# Reading a nanobody interface on calA

The binder covers a patch of β-strands and flanking loops on calA, a secreted thaumatin-like protein from Aspergillaceae. The surface mixes hydrophobic, polar and charged side chains with a glycine-rich loop.

Target sequence: MLFNKIISLAATLATASALPFAPAPRSISGGVTLINNLSQDLYLWSVSGTASPMVTLPAGQSYQETWQINPTGGGISIKIGCSEDGSDVLQYEYTKVGDLLFWDMSSIDLSSGSPLVAAGFDVSIDDSSCDTVTCAPGDVNCSESYQYPDDHNTRACSSSAAYTLTLGTAN

Starting nanobody: EVQLVESGGGLVQPGRSLTLSCAASGFLSYIDIVGWYRQAPGKQRELVAAIGDGVTYYADSVKGRFTISRDNAKNSIYLQMNSLRPEDTALYYCAAGRLRDPGQMYWGQGTQVTVSS

Predicted structure:
Amino acid sequence: MLFNKIISLAATLATASALPFAPAPRSISGGVTLINNLSQDLYLWSVSGTASPMVTLPAGQSYQETWQINPTGGGISIKIGCSEDGSDVLQYEYTKVGDLLFWDMSSIDLSSGSPLVAAGFDVSIDDSSCDTVTCAPGDVNCSESYQYPDDHNTRACSSSAAYTLTLGTAN
Amino acid sequence: EVQLVESGGGLVQPGRSLTLSCAASGFLSYIDIVGWYRQAPGKQRELVAAIGDGVTYYADSVKGRFTISRDNAKNSIYLQMNSLRPEDTALYYCAAGRLRDPGQMYWGQGTQVTVSS
């Protein structure tokens, strides 16, 4: 229960879930679920212009966020790091525009030596018409995640779909 | 920084067409989403159409009548408005957004569209 409340920091009012009485949600329509399949803790910040409080995402746990609206009209970045200092991060970036979600993965601020590069990651969506992202374990130049600011990797699909970012992909 | 300048507004009769243009200058290839917003007197600004990486969005009130397009070579965004109605009367703004950290939205000054007999 405490993990679910902590993990759902930015997205919603806290909803109660009980450990081992009820299973944790596996996906959430109109939001993203981040799954930590690494063997170490990850650290998250959901950023809209100011830094949100850090969320610890323990190995094997998940974090959920429903789409947030930045009142200035910009996007939201969920920053994911392997350390608490937040300087070496993978980013899930999104902007909700009516019934569309514009989104991308960005590795611009992620070092090639990060455990997140070694582990790989993917984005899957419960709508088969949506484009997805797959960055294989060890791919330091994954073309499906922004490596440089002038890359063209922004995608769009339904904002009602359930998005899942899996950190640490199965081989 | 990106500066946006709209043009092509004016007074038109119902059922006619207009093309709005938006010239972007300054900050360049880092814009992920461009769009058109409008604000009628006494109303909040509303999104009309948006385009990002080949995917388009249209508000229900304009679907089938309005078309957004982007010409990256000319650094320009267009809104083709067909079958105009009096309720399309508004100040139309071009907007451009950078999604990456920090997220940023840039706005033009607006161009007036008035649909009246």

All structures and binding outcomes here are computed, and none is measured. Numbering runs sequentially along each chain, without an antibody scheme. Each round mutates the baseline, the best binder so far, in its recognition loops (CDR1, CDR2 and CDR3).

## Round 1: I33M and L99F

Problem: What do I33M in CDR1 and L99F in CDR3 do?

Solution: The predicted effect is neutral, so the baseline stays. Both positions still touch target F102, and now reach V97, with binder F99 adding target T95. Losses elsewhere, including binder D32's hydrogen bond to target Y146, may offset this packing.

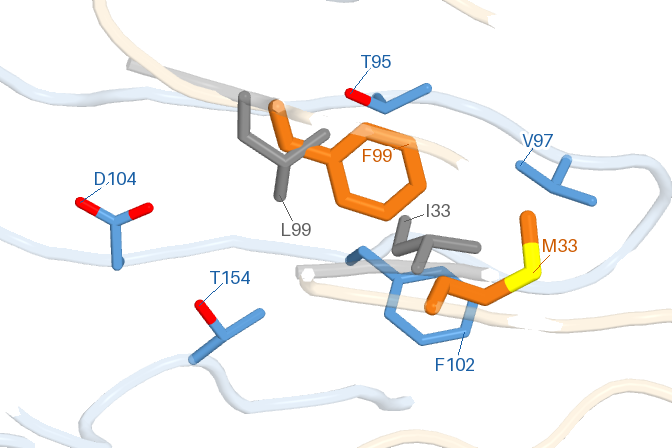
I33M and L99F, old side chains gray and new orange, with target T95, V97 and F102 in blue. In every panel, a dashed line is a polar contact in that particular model; the description keeps to bonds found in a majority of the models.

## Round 2: D53N and D101E

Problem: How do D53N in CDR2 and D101E in CDR3 fare?

Solution: They are predicted to strengthen binding, and both are kept. D53 only grazes the target, whereas the neutral amide N53 hydrogen-bonds to target T154's backbone. Position 101 goes from brushing target E93 to no stable contact, while nearby binder L99 and P102 gain packing. Neither mutation earns sole credit.

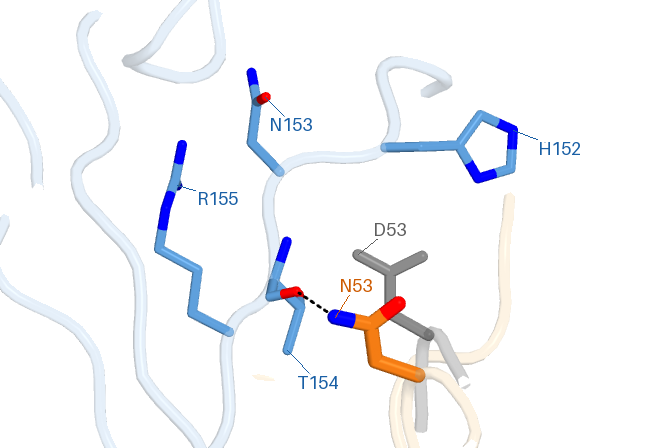
D53N beside target H152, N153 and T154.

## Round 3: D32N and T56A

Problem: What follows from D32N in CDR1 with T56A in CDR2?

Solution: The calculation favors the pair, which joins the baseline. Position 32 keeps its hydrogen bond to target T154 and switches another from Y146 to D104. An amide plausibly suits that acidic neighbor better than a carboxylate does. Position 56 skims target L100 either way.

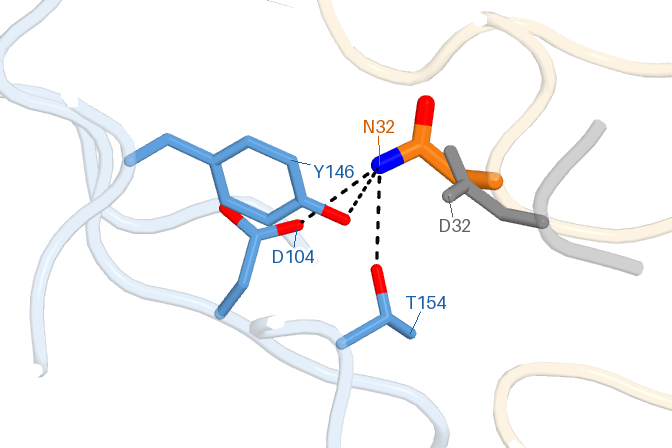
D32N with target D104, Y146 and T154.

## Round 4: I33F

Problem: How does the aromatic substitution I33F in CDR1 fare?

Solution: It is predicted to weaken binding and is dropped. I33 rests against target T95 and F102, but F33 keeps only F102. Binder N32 also loses its bond to target D104, suggesting that the rigid ring disturbs the loop.

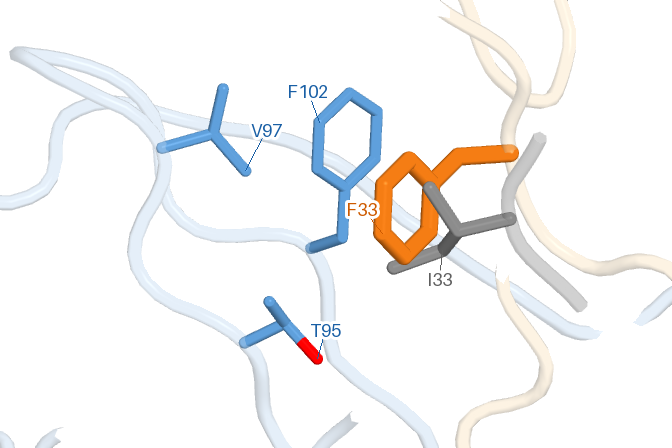
I33F near target T95, V97 and F102.

## Round 5: P102N and Q104S

Problem: What happens with P102N and Q104S in CDR3?

Solution: The predicted effect is negative, and the baseline stands. P102 lies against target V47, S48 and S77, while N102 retains only V47. Position 104 remains marginal, and binder G103 loses its backbone hydrogen bond to target T72. Proline's rigidity may hold this segment in place.

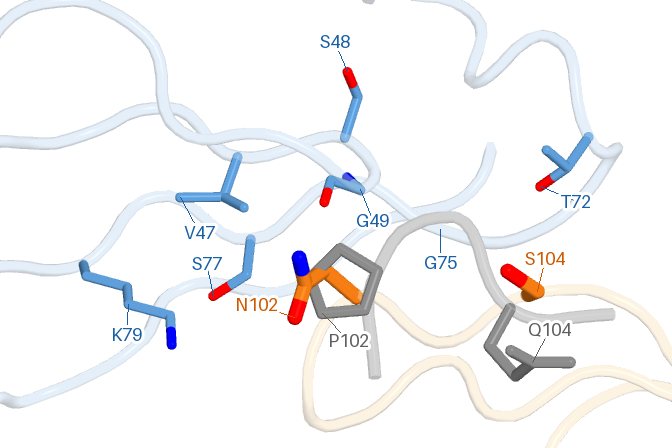
P102N and Q104S with target V47, S48, T72 and S77.

## Round 6: I33D and R100T

Problem: What do I33D in CDR1 and R100T in CDR3 bring?

Solution: They are strongly disfavored by the calculation and discarded. The binder sits differently, with D33 giving up target T95 and F102, a patch probably ill suited to charge. Position 100 leaves target I108 and P149 for E93, F102, W103 and D104, hydrogen-bonding to the last, apparently without compensating.

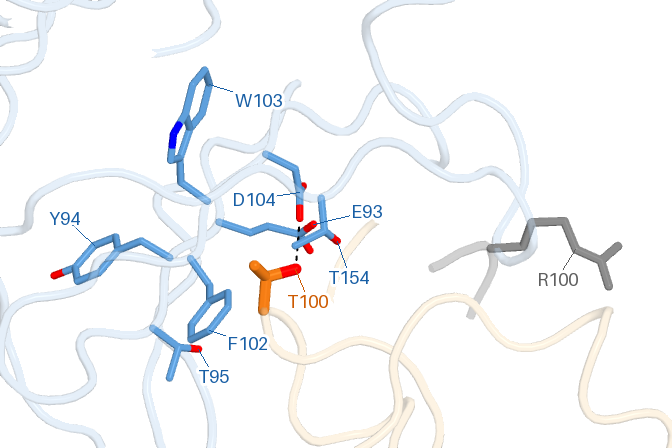
R100T near target E93, F102, W103 and D104, with the old binder overlaid on the new pose.

## Round 7: I33A and Y57I

Problem: How does the binder respond to I33A in CDR1 and Y57I in CDR2?

Solution: Binding is predicted to weaken greatly, so neither stays. In the baseline, I33 meets target T95 and F102, and Y57 covers target V97 and G98. The mutant cannot be placed reliably, so lost hydrophobic packing is only a possible explanation.

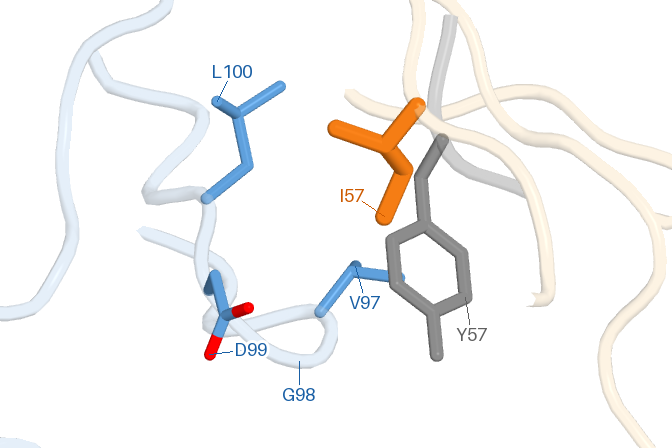
Y57I with target V97, G98 and L100.

## Round 8: L99D and G103N

Problem: What results from L99D and G103N in CDR3?

Solution: The calculation disfavors them, leaving the baseline intact. Leucine's packing against target E93 gives way to a carboxylate near E93 and D104, where repulsion is likely. Position 103 trades a hydrogen bond with target T72 for one to G75's backbone.

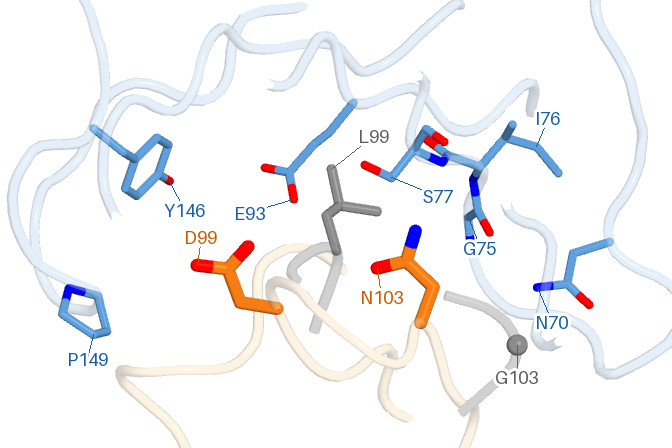
L99D and G103N near target G75 and E93.

## Round 9: N32D and L99F

Problem: Where do N32D in CDR1 and L99F in CDR3 lead?

Solution: Their predicted effect is negative, and both are dropped. F99 keeps target E93 and adds D104 and T154. D32 bonds to target Y146, but loses asparagine's bonds to D104 and T154 and puts like charge beside D104, a plausible cost.

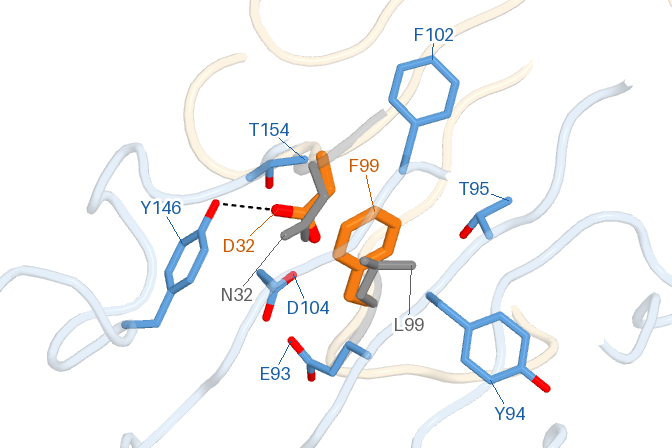
N32D and L99F with target E93, D104, Y146 and T154.

## Round 10: P102S

Problem: What does P102S in CDR3 do alone?

Solution: Weaker binding is predicted, so proline stays. Serine merely brushes target V47, S48 and S77, where the ring had packed. This isolates position 102, whose ring probably supplies both surface and stiffness.

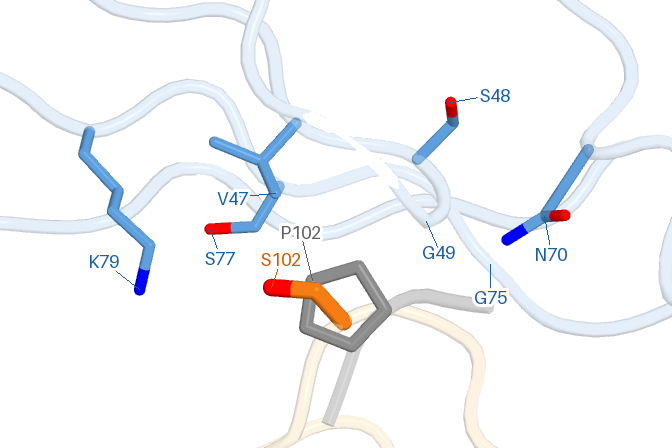
P102S beside target V47, S48 and S77.

## Round 11: Y57Q and L99V

Problem: How do Y57Q in CDR2 and L99V in CDR3 compare with the baseline?

Solution: Predicted binding is about unchanged, and neither is adopted. The binder shifts. Position 57 slides from target V97 and G98 to G98, D99 and L100, bonding to D99's backbone. Binder position 99 swaps target E93 for Y94, F102 and T154. Gains and losses seem to balance.

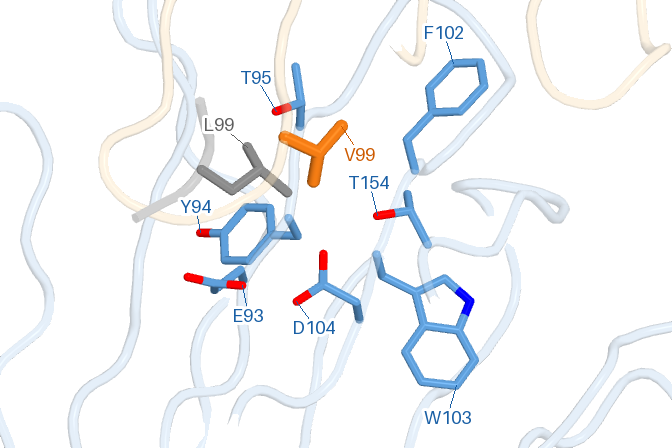
L99V among target E93, Y94, F102 and T154.

## Round 12: S29F and L99V

Problem: What if L99V accompanies S29F in CDR1?

Solution: This pair is disfavored by the calculation and set aside. F29 presses on target P149 and D150, which serine hardly reaches, and V99 adds target Y94 to E93. However, binder Y30 loses target D150, and binder N32 its bond to D104, so the new ring may displace useful contacts.

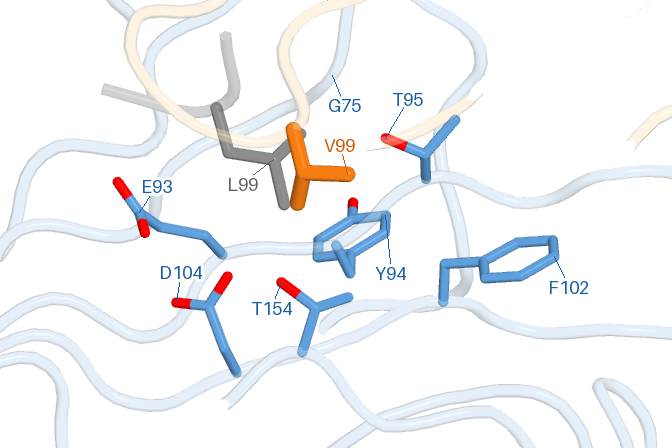
L99V with target E93, Y94 and T95.

## Round 13: G97L

Problem: What is the effect of G97L at the start of CDR3?

Solution: The predicted effect is positive, and L97 is carried forward. Glycine has no lasting contact, whereas leucine nestles against target G74 and T95. It probably fills unused space, outweighing packing lost at binder I33, R100 and P102.

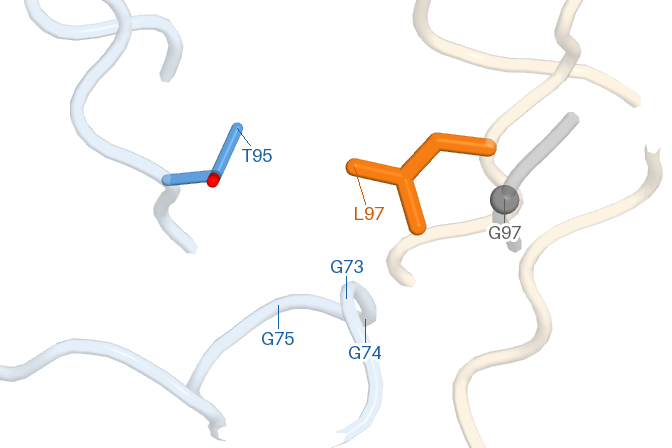
G97L next to target G74 and T95.

## Round 14: N32K and A50M

Problem: What comes of N32K in CDR1 with A50M in CDR2?

Solution: The calculation favors them, and both enter the baseline. K32 replaces hydrogen bonds to target D104, Y146 and T154 with packing along Y146 and T154 and a bond to D151's backbone. Its charge may suit this acidic region, though no salt bridge appears. Position 50 moves from target F102 to V97. The two contributions cannot be separated.

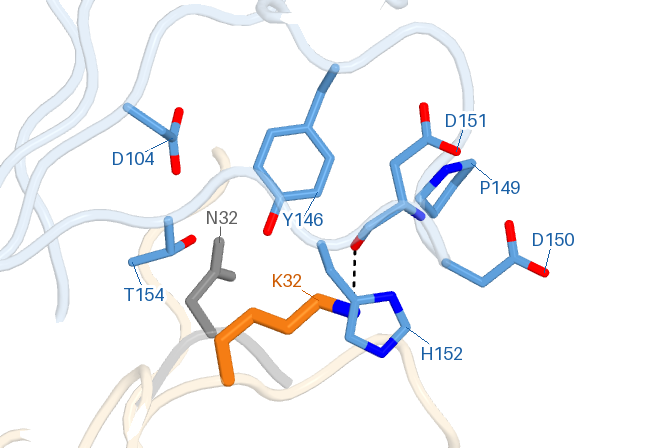
N32K with target D104, Y146, D151 and T154.

## Round 15: E101W

Problem: How does E101W in CDR3 fare?

Solution: It is predicted to weaken binding sharply and is rejected. In this baseline, E101 touches target V47 and forms a salt bridge with K79. Tryptophan touches both and adds S77, but cannot pair charges. Binder R98 and G103 also lose backbone bonds to target G75 and T72, so both charge and bulk may matter.

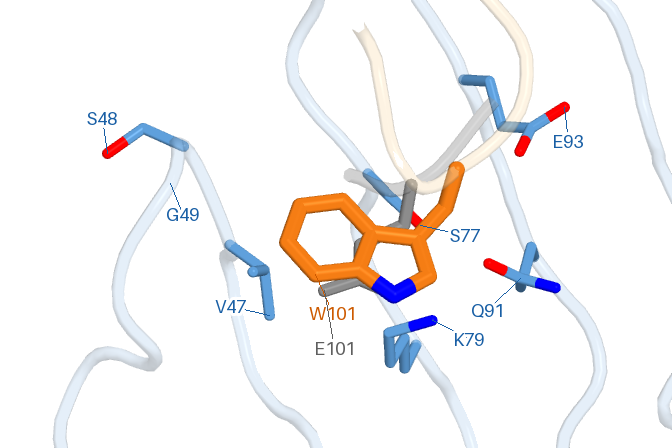
E101W near target V47, S77 and K79.

## Round 16: L99Y and M105H

Problem: What do L99Y and M105H in CDR3 produce?

Solution: The predicted effect is negative, so the baseline holds. Y99 keeps target E93 and Y94, adds G75 and I76, and turns packing on T95 into hydrogen bonds. H105 stays against target G73 and bonds to its backbone. Binder K32 gains salt bridges to target E93 and D104 but loses D151 and T154. These contacts do not clearly explain the result.

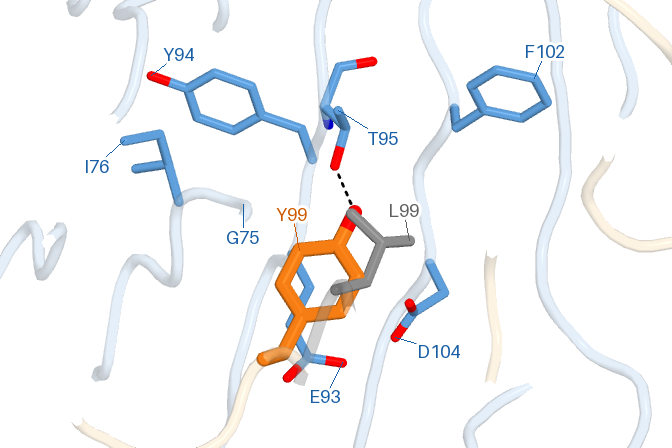
L99Y among target G75, I76, E93, Y94 and T95.

## What calA wants from a binder

The overall best design carries N32K (originally D32), A50M, D53N, T56A, G97L and D101E, and is predicted to bind far better than the start.

Final nanobody: EVQLVESGGGLVQPGRSLTLSCAASGFLSYIKIVGWYRQAPGKQRELVAMIGNGVAYYADSVKGRFTISRDNAKNSIYLQMNSLRPEDTALYYCAALRLREPGQMYWGQGTQVTVSS

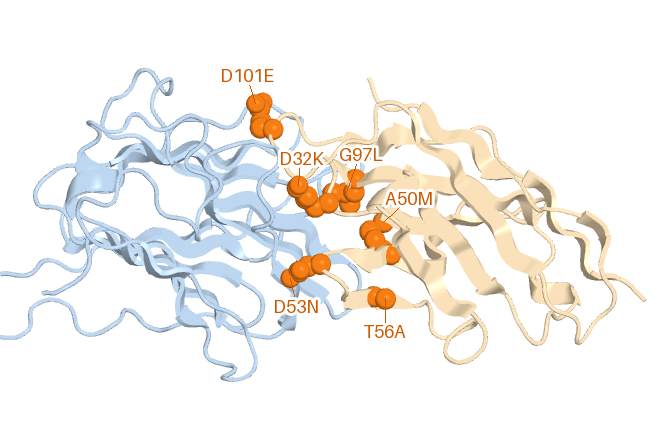
The final complex, target pale blue and binder pale orange, with side chains that differ from the start as orange spheres.

Single mutations give the clearest lessons. The predictions favor leucine at binder position 97 against target G74 and T95, glutamate at 101 opposite target K79, proline at 102, and aliphatic isoleucine at 33 against target F102.

More tentatively, paired mutations favor an amide or lysine at binder position 32, an amide at 53 near target T154, and hydrophobic cover of target V97 by binder M50 and Y57. Position 99 keeps leucine, with phenylalanine or valine tolerated in some pairings.

The calculations disfavor variants with acids at binder positions 32, 33 or 99, phenylalanine at 33, tryptophan at 101, small polar residues at 102, or smaller side chains at both 33 and 57. Extra contacts alone do not ensure stronger predicted binding.